# Stepwise editing of a nanobody against SycN

The target is the type III secretion chaperone SycN from Lampropedia aestuarii.

Target sequence: MSLEQALTELGQNIQLEISPAQAAQGLQLRLDSQARLGIAAHETHVRVHISHPVQAYETSPLLLRALKQDTMASGDALIQHGWFEQDAQDWFVQAIQIPLEQINATRLLQAIDLLMSRFELLRAS

Starting nanobody, numbered sequentially along the chain: QVKLEESGGGLVQAGGSLRLSCAASERTPNVKLVAWFRQAPGAEREFVAVILLSSDRTYYADSVKGRFTISRDNAKVTVYLQMNNLKREDTAVYFCAVYATDDEDDLPIFQPYWGQGTQVTVSS

All effects on binding described here, like the structures behind them, are computed predictions and not laboratory measurements.

## Step 1: R57K, Y59E, D105G

Together, R57K, Y59E and D105G are predicted to be neutral. In CDR2, K57 gives up the salt bridge to target D90, while E59 still meets target S60. In CDR3, G105 loses the bridge to target R47. The pose shifts, and the contacts do not explain why these losses are tolerated. The starting design remains the incumbent.

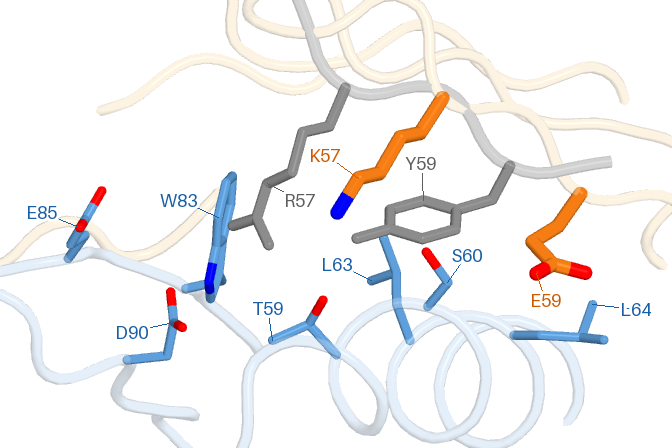
Y59E and R57K near target S60 and D90, with old side chains gray, new ones orange and target residues blue. These views use one predicted model apiece and draw its polar contacts as dashes; the text goes by what most predictions agree on, which may be fewer bonds.

## Step 2: L52F, S54R, L107H

The variant with L52F, S54R and L107H is predicted to bind better and becomes the incumbent. In a shifted pose, CDR2 residue F52 lies against target S60 and L63, where leucine met L63 and W83. R54 replaces a marginal serine, leaning on target W83 and forming salt bridges with E85 and D90. In CDR3, H107 trades target V93 for R36 and F84 and hydrogen-bonds to H49 and S51. Any of the three edits could contribute.

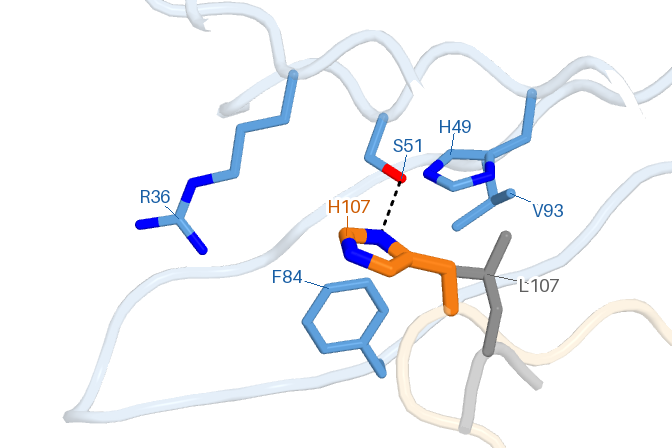
L107H among target R36, H49, S51, F84 and V93.

## Step 3: H107L

The reversion H107L underperforms in silico and is dropped. Leucine regains target V93 but forfeits the R36 and F84 contacts and the hydrogen bonds to H49 and S51. Histidine's polar ring therefore seems useful in this setting.

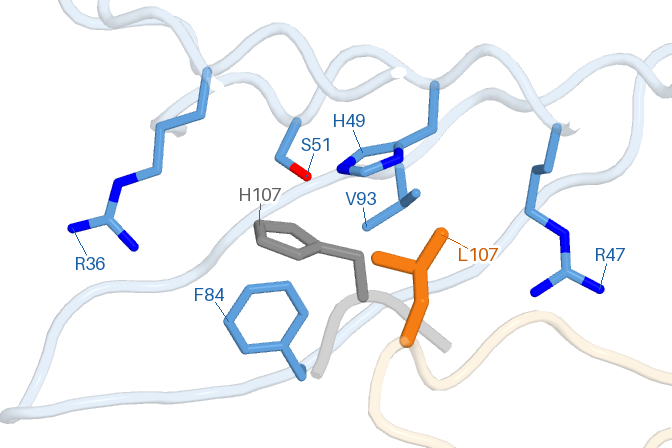
H107L beside target R36, H49, S51 and V93.

## Step 4: V50L, Y99R, F110Q

Combining V50L, Y99R and F110Q is expected to hurt greatly, so the incumbent stays. Beforehand, binder V50 and Y99 cover target L67, and F110 in CDR3 rests against target L63, M72, H81 and G82. The variant cannot be placed reliably. Charged and polar groups plausibly suit this largely nonpolar surface poorly, although no single edit can be blamed.

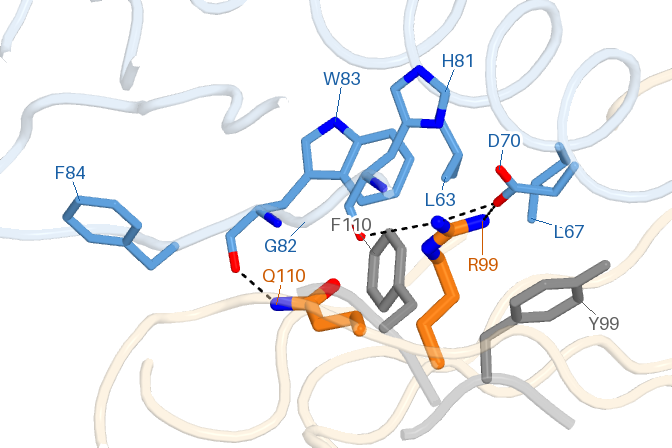
F110Q and Y99R with target L63, L67, H81 and G82.

## Step 5: L33I, P108G, F110L

With L33I, P108G and F110L, the design outperforms the incumbent in silico, and all three edits carry forward. I33 in CDR1 keeps the contact with target L67. G108 exchanges proline's contact with target F84 for a backbone hydrogen bond to W83, while L110 covers less surface than phenylalanine but retains the backbone bond to target H81.

Glycine offers flexibility and an amide hydrogen that proline lacks, which may help CDR3 pair with this target strand, though the edit is not tested alone. Nearby, binder H107 loses its contact with target R36 and its bond to S51.

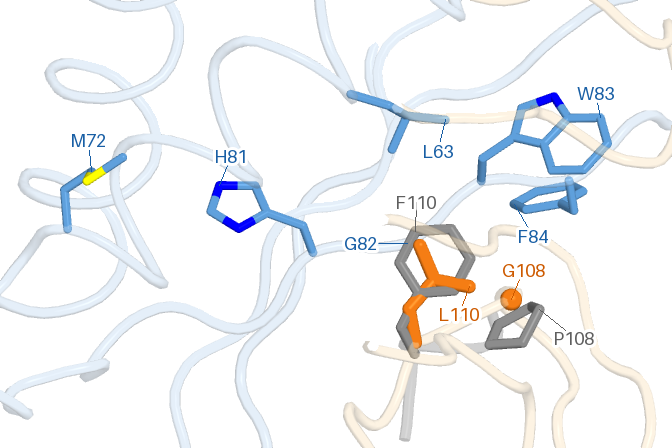
F110L and P108G along target H81, G82, W83 and F84.

## Step 6: Y99H, D106T, L110Y

Y99H, D106T and L110Y leave predicted binding about the same and are not kept. H99 still contacts target L67, and T106 only grazes target F84. Y110 reaches target L63 and preserves the backbone bond to H81, but restoring a ring here brings no evident benefit in this combination.

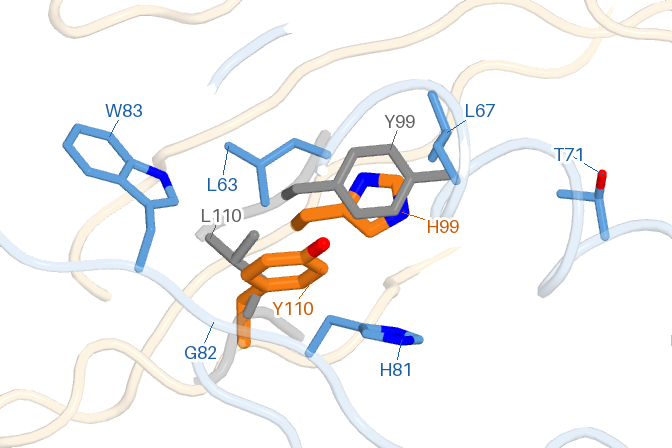
L110Y and Y99H near target L63, L67 and H81.

## Step 7: K32R, I109T, L110F

The set K32R, I109T and L110F is predicted to be strongly deleterious and is discarded. R32 in CDR1 largely withdraws from target W83. T109 leaves target Q80 and hydrogen-bonds to R47, while F110 regains target L63. Binder R54, although unedited, loses its bridges to target E85 and D90, an indirect change that may account for part of the decline.

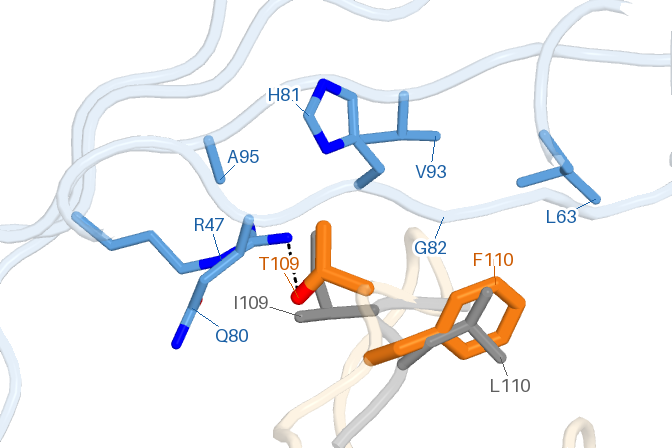
I109T and L110F with target R47, L63, Q80 and H81.

## Step 8: A35L, R54I, D106S

A design carrying A35L, R54I and D106S is predicted to bind worse, and the incumbent stands. L35 merely brushes target L67, and position 106 has no stable partner before or after. I54 keeps the contact with target W83 but cannot form salt bridges with E85 and D90, making the lost charge the likeliest cause.

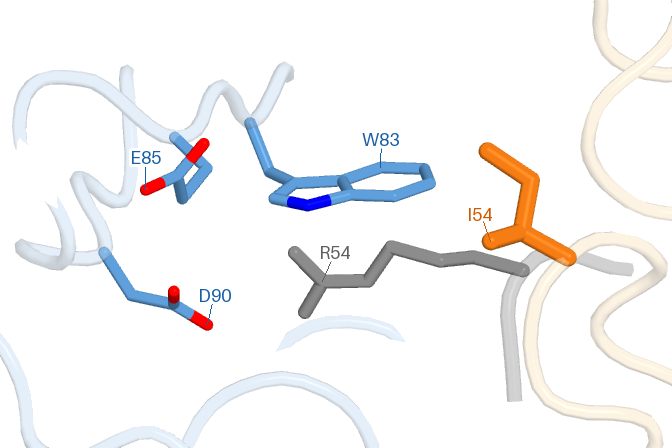
R54I beside target W83, E85 and D90.

## Step 9: A35V, R54I, G108Y

A35V, R54I and G108Y together underperform by a wide margin in silico and are rejected. V35 only skims target L67, and I54 has no lasting contact. Y108 meets target F84 but loses the backbone bond to W83. Losing both that bond and the R54 bridges may explain a larger decline than in step 8.

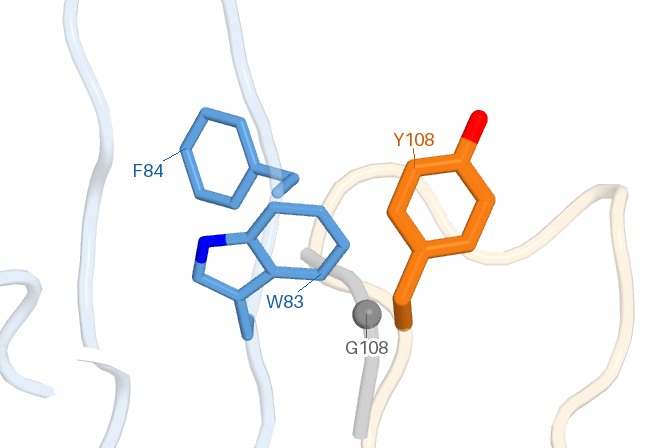
G108Y next to target W83 and F84.

## Step 10: I33T, F52L, G108R

Introducing I33T, F52L and G108R is expected to hurt severely, and none is retained. In the incumbent, I33 contacts target L67, F52 covers target S60 and L63, and G108 bonds to the backbone of target W83. No dependable binding mode emerges for the variant, so new contacts cannot be assessed.

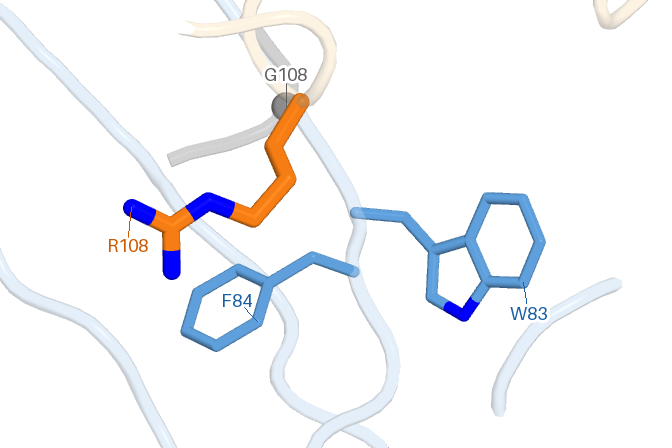
G108R near target W83 and F84, with the variant superimposed on the incumbent's pose.

## Step 11: F52L

F52L alone is predicted to bind far worse, so phenylalanine stays. Leucine loses target L63 and scarcely reaches S60. Binder R54 also loses its bridge to target D90, and framework F47 parts from target K68. The broad ring appears both to cover the target helix and to steady other contacts. This edit could by itself explain much of step 10.

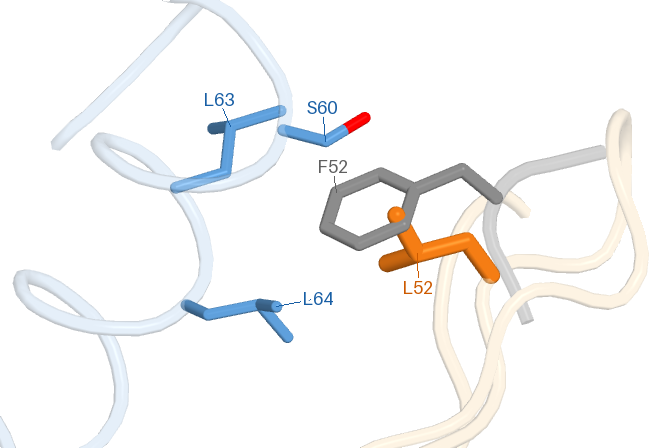
F52L facing target S60, L63 and L64.

## Step 12: F52I, R54T, L110Y

The combination of F52I, R54T and L110Y is predicted to be deleterious and is set aside. I52 makes only glancing contact with target S60, L63 and W83, and T54 lacks the salt bridges. Y110 spreads over target L63, H81, G82 and W83. Along with gains elsewhere, this may soften the CDR2 losses without cancelling them.

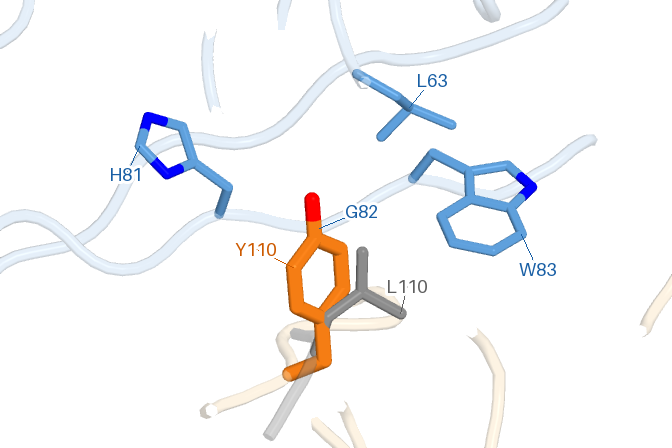
L110Y against target L63, H81, G82 and W83.

## Step 13: R54S

The reversion R54S is expected to hurt greatly, and arginine is retained. Serine loses target W83, E85 and D90, while binder F52 and Y59 both leave target S60. This single edit shows how much the modelled interface depends on R54, probably because its long stem lies against tryptophan while its charged tip reaches the carboxylates.

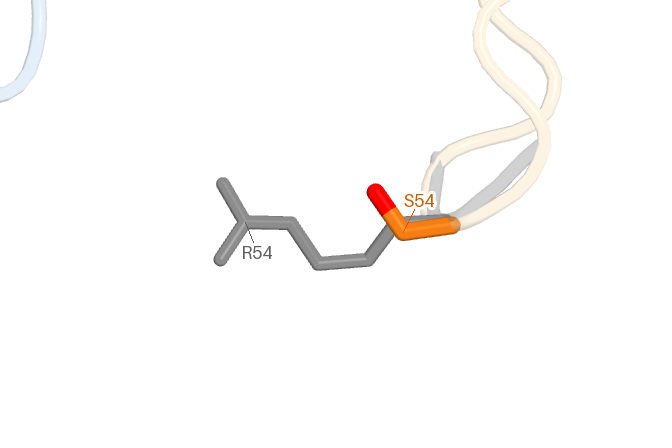
R54S with the incumbent superimposed on the new pose, and no target residue near enough to draw.

## Step 14: H107L

H107L now outperforms the incumbent in silico and is adopted. Leucine gives up the hydrogen bond to target H49 but sits against both H49 and R47. The contrast with step 3 may reflect the changed loop: since step 5, histidine has lacked its interactions with target R36 and S51, so replacing it plausibly costs less.

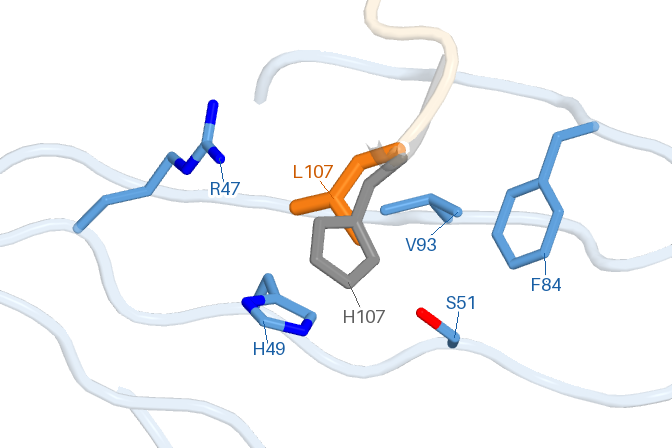
H107L beside target R47, H49 and S51.

## Step 15: Y59F

Y59F is predicted to be neutral and is not adopted. The CDR2 ring still lies on target S60 and L64 and adds P61, suggesting that the tyrosine hydroxyl contributes little.

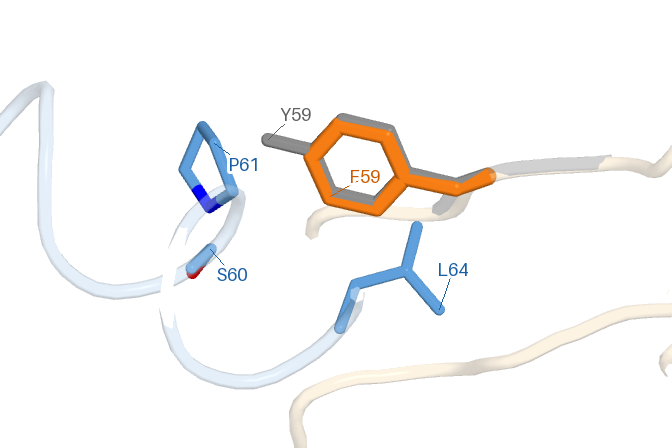
Y59F with target S60, P61 and L64.

## Step 16: S55D, R57K, P112T

S55D, R57K and P112T make no clear difference in silico, leaving the incumbent in place. D55 loses a faint contact with target S60, K57 keeps one, and position 112 has no steady partner either way. Their peripheral placement probably explains the tolerance.

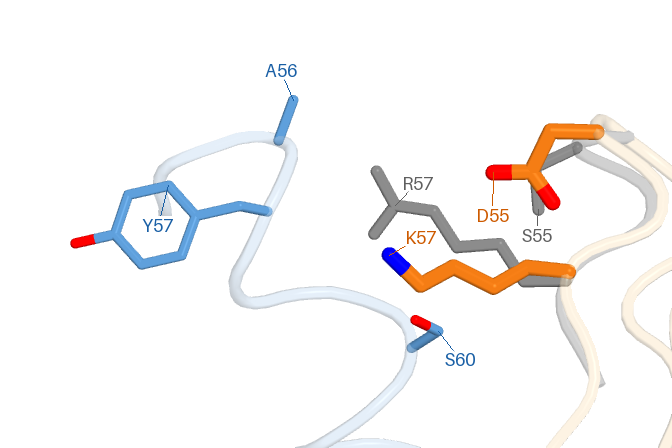
R57K and S55D near target A56, Y57 and S60.

## Step 17: Y99F, D105N, L107F

The CDR3 edits Y99F, D105N and L107F are expected to hurt and are not carried forward. F99 preserves the contact with target L67. However, N105 loses the salt bridge to target R47, and F107 keeps target H49 but not R47. Reduced engagement of that arginine is a plausible cause, even though binder I109 now reaches it.

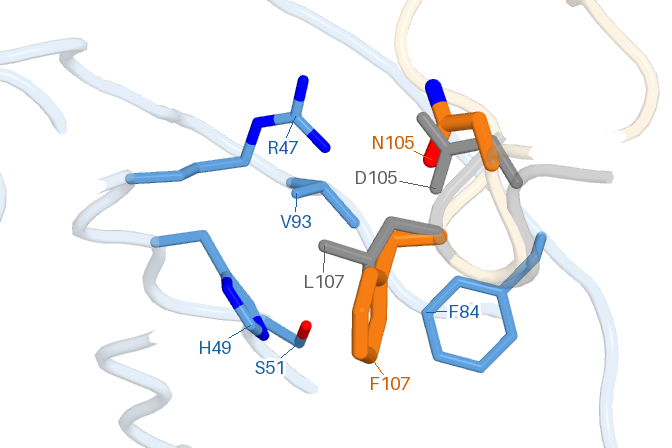
L107F and D105N near target R47 and H49.

## The resulting design and what the predictions favor

The best design is the incumbent from step 14, carrying L33I, L52F, S54R, P108G and F110L, with position 107 back at its original leucine. It is predicted to bind far better than the start, and its interface is modelled with confidence.

Final sequence: QVKLEESGGGLVQAGGSLRLSCAASERTPNVKIVAWFRQAPGAEREFVAVIFLRSDRTYYADSVKGRFTISRDNAKVTVYLQMNNLKREDTAVYFCAVYATDDEDDLGILQPYWGQGTQVTVSS

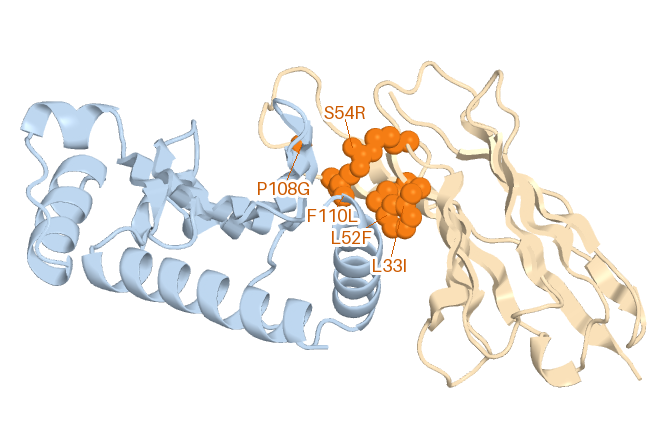
The whole final complex, with the target pale blue, the binder pale orange and side chains that differ from the start as orange spheres.

The predictions most clearly favor two CDR2 residues, each supported by a single reversion. Position 52 suits an aromatic ring over target S60 and L63, and position 54 suits a long, positive side chain spanning target W83, E85 and D90.

In CDR3, they favor backbone pairing with target H81 and W83, provided by L110 and a flexible G108. Position 110 also appears to tolerate an aromatic ring. Acidic D105 and aliphatic L107 engage target R47, although histidine is preferred at 107 in the earlier loop, where it also reaches target R36 and S51. Binder I33, F37, F47, V50, Y59, Y99 and W114 supply largely nonpolar cover for the target's helical surface.

The predictions argue against shrinking F52 or removing the reach and charge of R54. With less certainty, because the edits come in groups, they also disfavor bulky residues at 108 and polar replacements at 33, 109 and 110.